Scientist: The target is an acyl carrier protein from Bacteroidota, with this sequence: MTREEIIAKVNSVLAEEFEVEESVITPDAIVKDALALDSLSLVDLVALIQYTYKIKIPAEDLPKIKTFNDLYDYIEAHL

The starting minibinder is: SEPELVAALSDLIRVLLVYVDPFVEEVRRGGLSEEEARRIRRELKRVGRMAYYVITRFVSDEEASRKAKRRLEYVMDML

Structure prediction before any mutation:
């Protein structure tokens, strides 16, 4: 998948699942804040990404993912 | 124990299919509004993604993990 395809797919899936407008999902936005995540919904995010892209996100990698760009980079690097 | 976890996951996937089959049929019949169908689908997807997360995190036997994931993906693809 190209980076553009990754971005389009994940933004669409996140907007639907977390009931936000895609306009809040911008590259520099903080994922936790934009999706209004708490401890439990963070697990829902990880489950969603792992299932969508069939990748594993170990707990030690979670601090590396702060912005949506970090998320896109992570997915692209682990496909 | 891991064998007990694998058995529980197999049962969970079976239970998920019990809900997914009639949902898919009801959508096919036109028996649900667009909003009702979207809401139910999202809930079923969330359950399936959580099962996938548990398999990924807690089933270390690669053969058992692959088998469980394959069965779960079959059910999820119906959604």
């Amino acid at each position: 998948m190209t980076r553009e395809e990754i971005i389009a797919k994940v933004n669409s899936v996140l907007a639907e699942e977390f009931e936000v407008e895609e306009s809040v999902i911008t590259p520099d936005a903080i994922v936790k804040d934009a999706l209004a995540l708490d401890s439990l919904s963070l697990v829902d995010l990880v489950a969603l990404i792992q299932y969508t892209y069939k990748i594993k996100i170990p707990a030690e990698d979670l601090p590396k993912i702060k912005t949506f760009n970090d998320l896109y980079d992570y997915i692209e690097a682990h496909l | 124990s891991e064998p007990e976890l694998v058995a529980a996951l197999s049962d969970l996937i079976r239970v998920l299919l019990v809900y997914v089959d009639p949902f898919v049929e009801e959508v096919r019949r036109g028996g649900l509004s667009e909003e009702e169908a979207r809401r139910i689908r999202r809930e079923l997807k969330r359950v399936g993604r959580m099962a996938y997360y548990v398999i990924t995190r807690f089933v270390s036997d690669e053969e058992a993990s692959r088998k469980a994931k394959r069965r779960l993906e079959y059910v999820m693809d119906m959604l």

All structures and effects discussed here come from a prediction model, not from measurement, and real binding may differ.

What does Tyr52Trp/Arg57Phe do to the starting binder?

Colleague: It is predicted to boost binding, and this design becomes the reference. Both positions lie in the binder's second helix. Arg57 only grazes the target, whereas Phe57 rests against its Gln50, Lys56 and Pro58. Trp52 keeps the old tyrosine's contacts with target Tyr51 and Lys54 but loses Gln50. An uncharged ring may suit the lysine and proline better than arginine does, though either mutation could account for the gain.

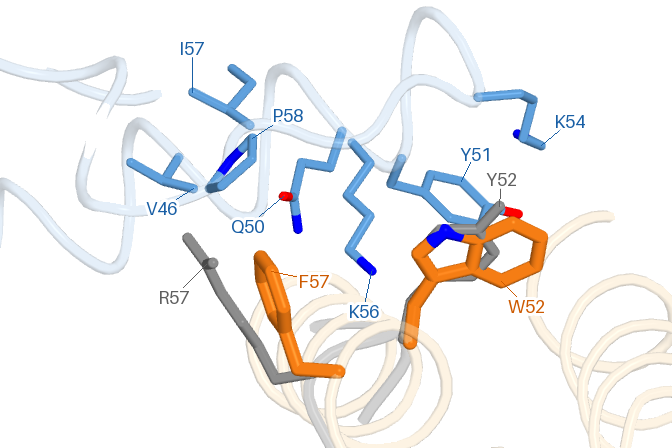
Tyr52Trp/Arg57Phe, with old side chains in gray, new ones in orange and target residues, including Gln50, Tyr51, Lys54, Lys56 and Pro58, in blue. Only one of the repeated predictions is pictured each time, with dashes for its possible hydrogen bonds; the discussion ignores those that don't recur across predictions.

Scientist: How does Tyr53Asn/Glu73Thr compare with that reference?

Colleague: It is far less likely to bind, by the model, which finds no reliable placement for it. Binder Tyr53 covers the target's hydrophobic Val43, Val46 and Ala47, while Glu73, in the third helix, forms a salt bridge with target Lys54. A small, polar asparagine probably covers that patch poorly, and threonine cannot supply the charge.

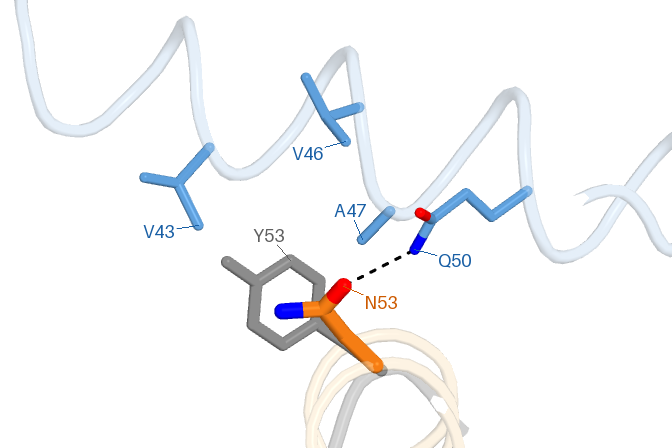
Tyr53Asn beside target Val43, Val46, Ala47 and Gln50.

Scientist: What about Arg46His/Met76Ile?

Colleague: This pair is predicted to diminish binding sharply, leaving the complex uncertain. In the reference, Arg46 pairs with the charge of target Glu17, and Met76 lies against target Tyr51. Histidine is shorter and mostly neutral, and isoleucine is less flexible than methionine, so both contacts may suffer.

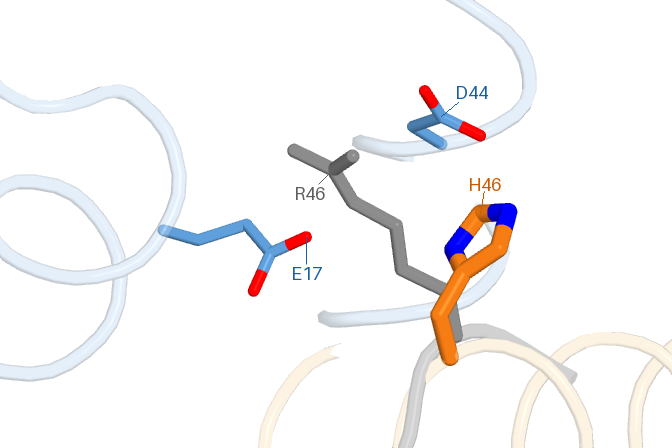
Arg46His near target Glu17 and Asp44.

Scientist: And Phe23Tyr/Trp52Tyr?

Colleague: By the model, binding becomes much less likely, and no trustworthy pose emerges. Phe23, in the binder's first helix, has no consistent target contact, while Trp52 meets target Tyr51 and Lys54. Tyrosine at 52 reaches both in the starting design, so the contacts do not explain so large a loss.

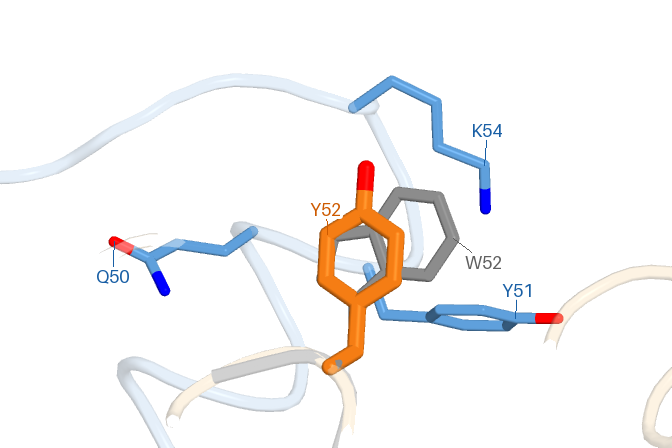
Trp52Tyr with target Gln50, Tyr51 and Lys54.

Scientist: What happens with Arg42Ser/Arg49Met?

Colleague: Predicted binding is greatly diminished, with no dependable structure to inspect. Binder Arg42 forms a salt bridge with target Glu19. Binder Arg49 forms another with target Glu17 and also lies along Ala47, Leu48 and Tyr51. Removing two positive charges opposite these acidic residues is a plausible cause.

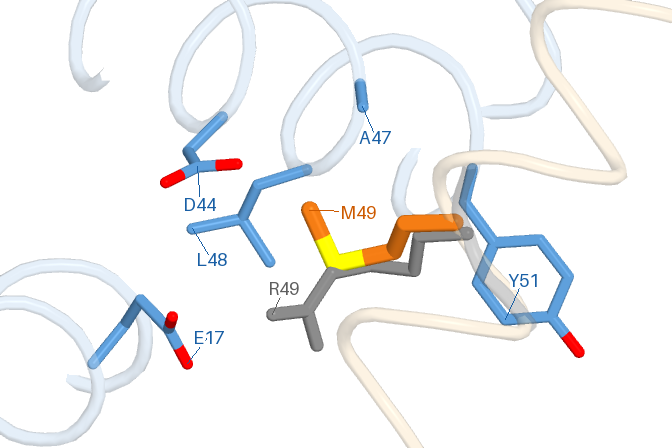
Arg49Met, overlaid on the reference pose, with target Glu17, Ala47, Leu48 and Tyr51.

Scientist: How does Met50His/Glu73Val fare?

Colleague: The model makes it far less likely to bind and cannot settle on an arrangement. Binder Met50 touches target Val43, a nonpolar contact that histidine may not reproduce. Valine at 73 also gives up the charge that pairs with target Lys54. Either could matter.

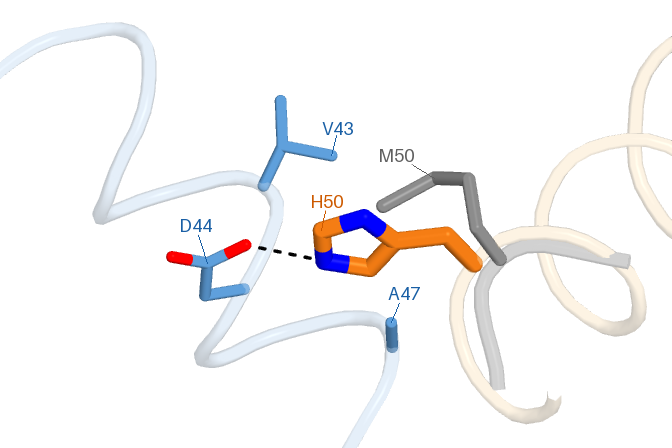
Met50His next to target Val43, Asp44 and Ala47.

Scientist: Suppose the mutations are Arg49Gly/Phe57Leu?

Colleague: They are predicted to diminish binding severely, and the binder's position becomes unclear. Glycine removes the whole side chain that links target Glu17 with the surface around Leu48, and it tends to destabilize helices. Leucine replaces the ring lying against target Gln50, Lys56 and Pro58, but its share of the effect cannot be separated here.

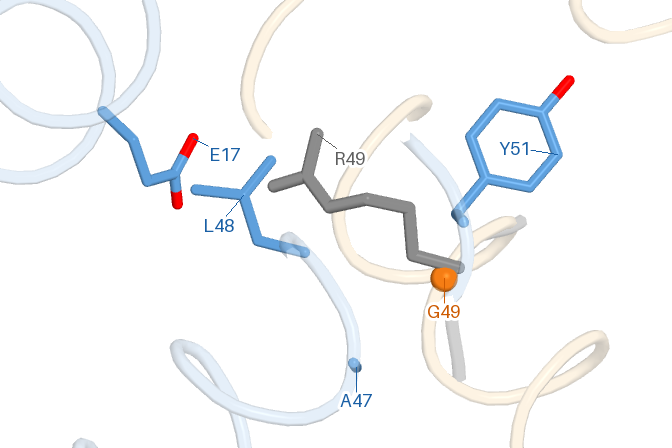
Arg49Gly, superimposed on the reference pose, among target Glu17, Ala47, Leu48 and Tyr51.

Scientist: What does Arg49Ile/Thr56Glu do?

Colleague: That design is much less likely to bind, by the model, and lacks a convincing pose. Isoleucine offers hydrophobic surface but no salt bridge to target Glu17. Binder Thr56 touches target Lys56, so glutamate might seem a good partner there, yet any attraction is evidently too little to rescue the pair.

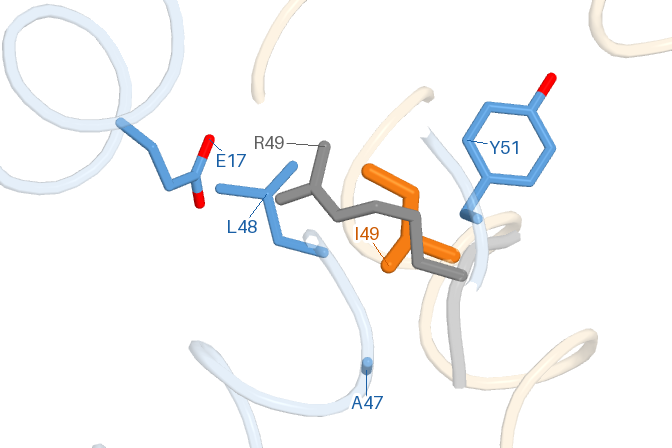
Arg49Ile facing target Glu17, Ala47, Leu48 and Tyr51.

Scientist: And Arg42Asn/Tyr53Arg?

Colleague: Binding is predicted to diminish steeply, with no well-defined complex. Asparagine cannot keep Arg42's salt bridge to target Glu19. Arginine at 53 would put a charge where tyrosine covers the target's valines, which is probably costly.

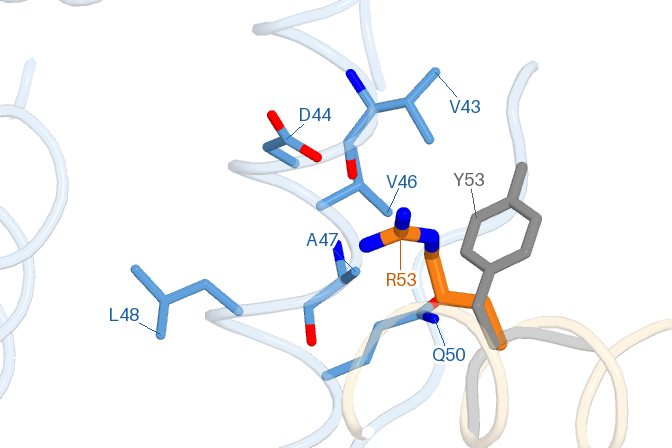
Tyr53Arg, placed on the reference pose, near target Val43, Asp44, Val46 and Ala47.

Scientist: How about Phe57Tyr/Met76Tyr?

Colleague: By the model, this one is far less likely to bind, and its docking is unresolved. The mutations add a hydroxyl to the ring beside target Lys56 and Pro58, and put a bulky ring where methionine meets target Tyr51. Crowding or a buried polar group could be responsible.

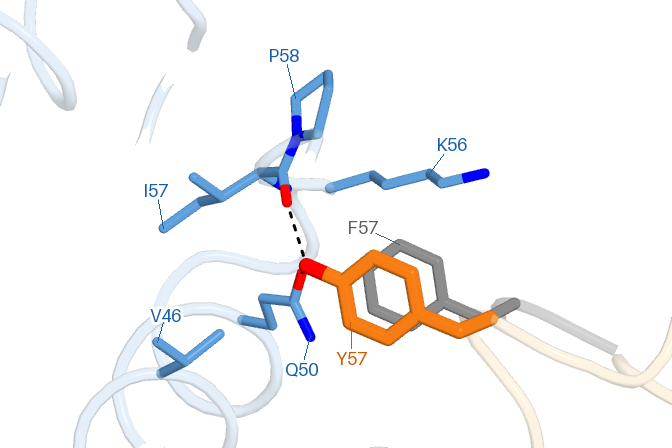
Phe57Tyr alongside target Gln50, Lys56 and Pro58.

Scientist: What comes of Arg49Asn/Trp52Ile?

Colleague: It is predicted to diminish binding greatly, and no credible pose remains. Asparagine lacks the reach and charge that Arg49 offers target Glu17, while isoleucine probably covers less of target Tyr51 and Lys54 than tryptophan does.

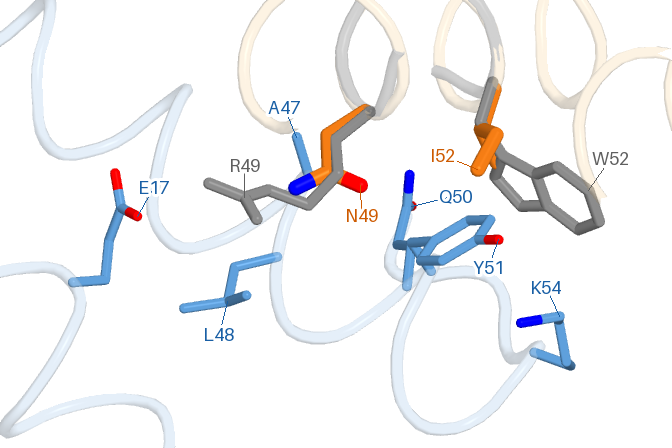
Arg49Asn/Trp52Ile, overlaid on the reference pose, with target Glu17, Leu48, Tyr51 and Lys54.

Scientist: And Arg49Trp/Tyr53Phe?

Colleague: The design is much less likely to bind, by the model, which cannot place it reliably. Phenylalanine keeps a ring for the target's valine patch but loses the hydroxyl, and tryptophan cannot form a salt bridge with target Glu17. The losses accompanying such different replacements suggest that binder Arg49 matters, although each comes with a second mutation.

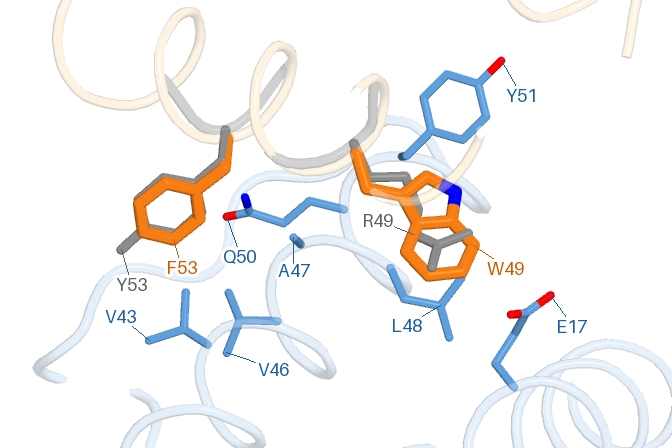
Arg49Trp/Tyr53Phe with target Glu17, Val43, Val46, Ala47 and Tyr51.

Scientist: What about Arg46Trp/Met50Tyr?

Colleague: This pair is predicted to boost binding strongly, and it joins Trp52 and Phe57 in a new reference. Trp46 trades arginine's salt bridge with target Glu17 for a hydrogen bond, and extends its packing to Asp44 and Leu48. Tyr50 leaves methionine's contact with target Val43 to lie against Asp44 and hydrogen bond to it. Meanwhile, binder Arg42 moves its salt bridge from target Glu19 to Glu17 and hydrogen bonds to that residue's backbone, and binder Arg49 adds packing against Glu17. Both new rings combine broad surface with a hydrogen bond donor, which may suit this partly acidic, partly hydrophobic site.

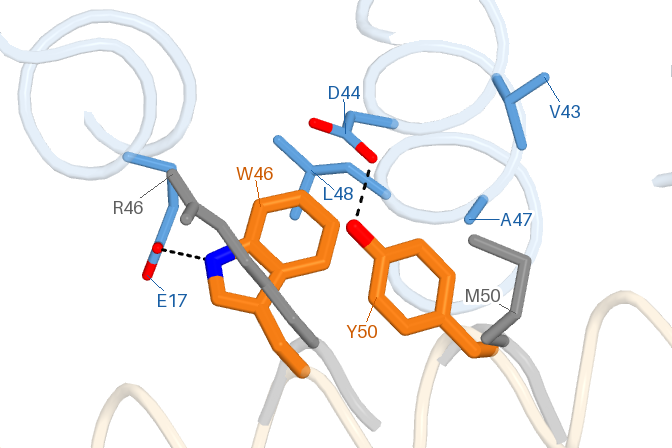
Arg46Trp/Met50Tyr among target Glu17, Val43, Asp44, Ala47 and Leu48.

Scientist: From there, what does Thr56Tyr/Glu73Trp do?

Colleague: It makes binding far less likely, by the model, and leaves the interface undefined. Large rings replace the small threonine beside target Lys56 and the glutamate paired with target Lys54. Crowding, the lost salt bridge or both may be to blame.

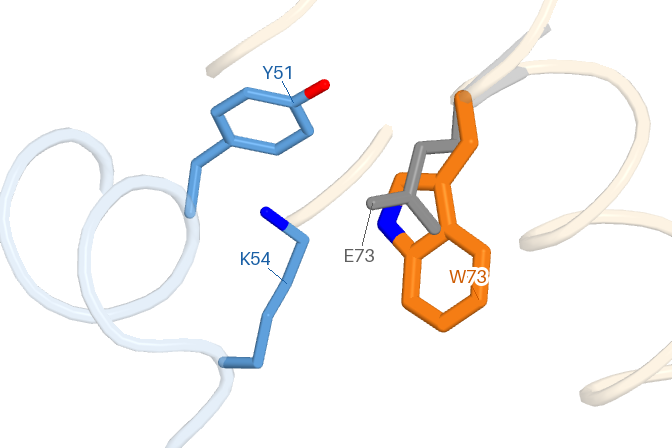
Glu73Trp, superimposed on the reference pose, beside target Tyr51 and Lys54.

Scientist: How does Tyr50Glu/Phe57Tyr turn out?

Colleague: Predicted binding diminishes drastically, without a reliable pose. Glutamate would face target Asp44, probably replacing Tyr50's hydrogen bond with repulsion. Tyrosine at 57, where phenylalanine meets target Gln50 and the loop from Lys56 to Pro58, again appears in a large loss, though again not alone.

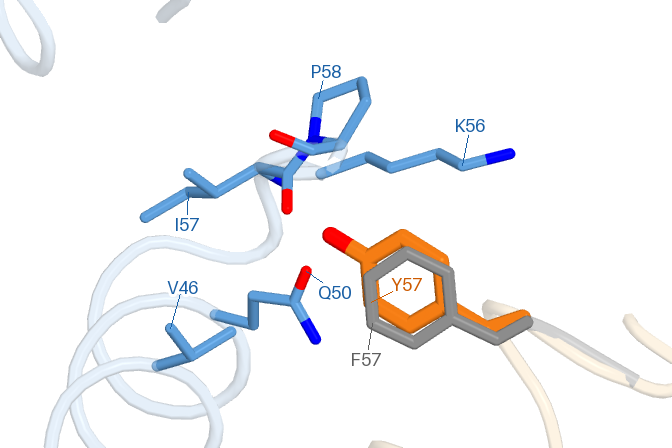
Phe57Tyr, placed on the reference pose, by target Gln50, Lys56, Ile57 and Pro58.

Scientist: And Pro22Ala/Phe57Leu?

Colleague: This design is more likely to bind, by the model, so both mutations enter the reference. Leu57 keeps contact with target Gln50 and Lys56 but loses Ile57 and Pro58, while binder Thr56 gains contact with target Gln50. Neither proline nor alanine at 22 steadily touches the target. The contacts do not clearly explain the gain, though replacing proline may stabilize the first helix. Since leucine is tolerated here, glycine looks the likelier problem in Arg49Gly/Phe57Leu.

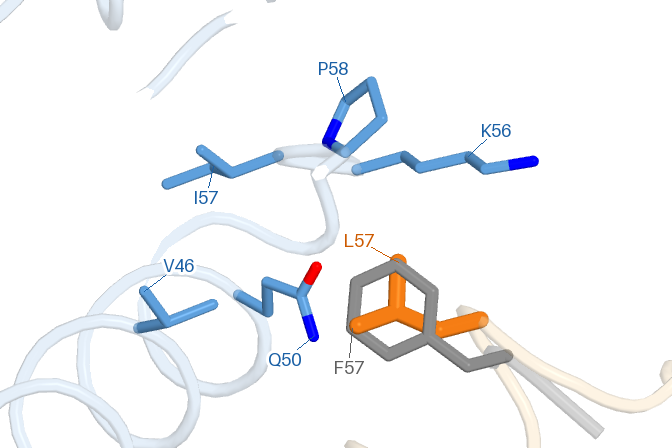
Phe57Leu near target Gln50, Lys56, Ile57 and Pro58.

Scientist: What is the effect of Arg42Tyr/Tyr53Leu?

Colleague: It is predicted to diminish binding sharply, with the binder's placement in doubt. Tyrosine removes the arginine that holds target Glu17 by both side chain and backbone. Leucine stays hydrophobic, but may not cover target Val43, Val46 and Ala47 as a flat ring does.

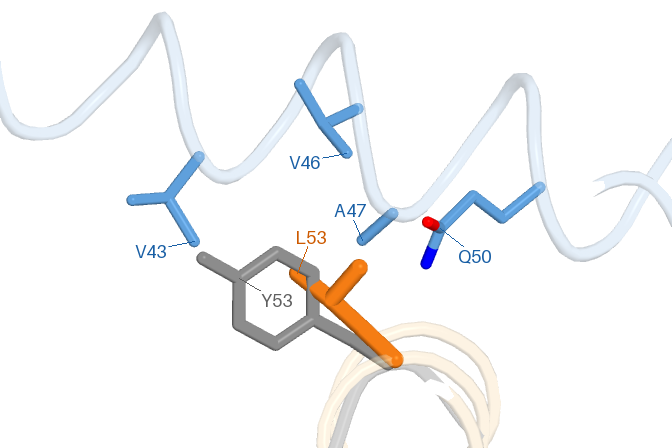
Tyr53Leu, overlaid on the reference pose, with target Val43, Val46, Ala47 and Gln50.

Scientist: How about Trp46Arg/Trp52Tyr?

Colleague: By the model it is less likely to bind, though it keeps a defined pose. Arg46 regains its salt bridge with target Glu17 but lacks tryptophan's hydrogen bond and packing on Glu17, Asp44 and Leu48. Binder Arg42 recovers its bridge to target Glu19, and Arg49 its contact with target Ala47, without making up the difference. Tyr52 touches the same target residues as Trp52, which points tentatively to position 46.

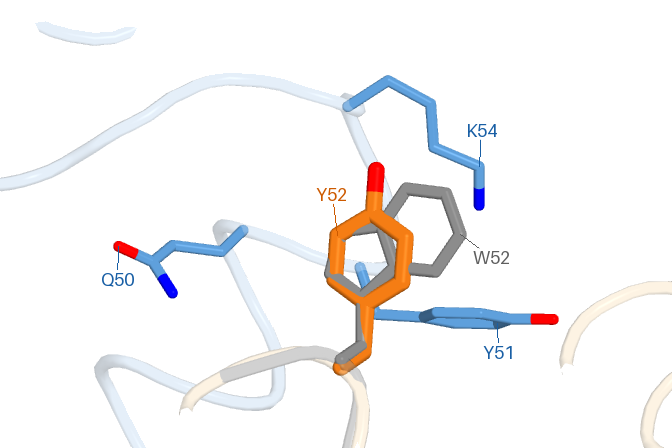
Trp52Tyr against target Gln50, Tyr51 and Lys54.

Scientist: And Trp46Arg/Tyr53Ile?

Colleague: That combination is predicted to diminish binding greatly, and no convincing complex results. It gives up Trp46's contacts around target Glu17 and swaps the ring over the target's valines for a branched side chain. The previous design carries Arg46 with a smaller loss, so isoleucine at 53 probably adds to the damage.

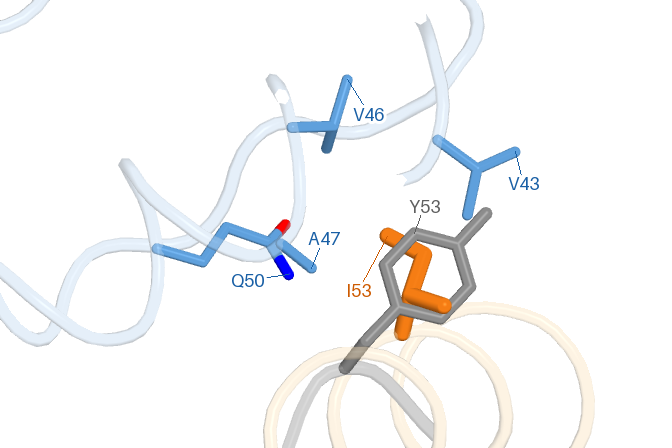
Tyr53Ile beside target Val43, Val46, Ala47 and Gln50.

Scientist: Which design is best overall?

Colleague: The one carrying Pro22Ala/Arg46Trp/Met50Tyr/Tyr52Trp/Arg57Leu. By the model, it is far more likely to bind than the starting design, and its interface is predicted with confidence.

Its sequence is: SEPELVAALSDLIRVLLVYVDAFVEEVRRGGLSEEEARRIRRELKWVGRYAWYVITLFVSDEEASRKAKRRLEYVMDML

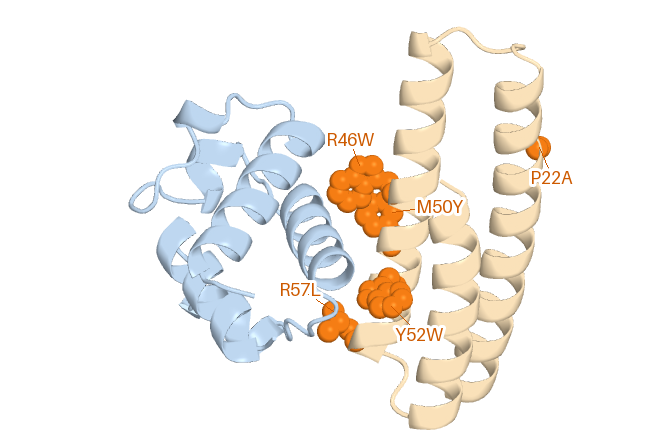
The whole final complex, with the target in pale blue, the binder in pale orange and side chains that differ from the start as orange spheres.

Scientist: So what does this target want from a binder?

Colleague: The predictions favor an interface carried mainly by the binder's second helix. Arginines at 42 and 49 pair with target Glu17. Trp46 and Tyr50 combine aromatic packing with hydrogen bonds to target Glu17 and Asp44 respectively, and together bring the largest predicted gain. Tyr53 covers the target's Val43, Val46 and Ala47, and Trp52 lies against its Gln50, Tyr51 and Lys54. A small threonine at 56 and a nonpolar leucine or phenylalanine at 57 meet target Gln50 and Lys56. From the third helix, Glu73 and Met76 touch target Lys54 and Tyr51, while alanine at 22 may help the binder's own fold.

The predictions disfavor designs that remove the charges at 42, 49 or 73, replace Tyr53, put an acid opposite target Asp44, or introduce tyrosine at 56, 57 or 76. Because the mutations all come in pairs, these preferences for single positions remain inferences.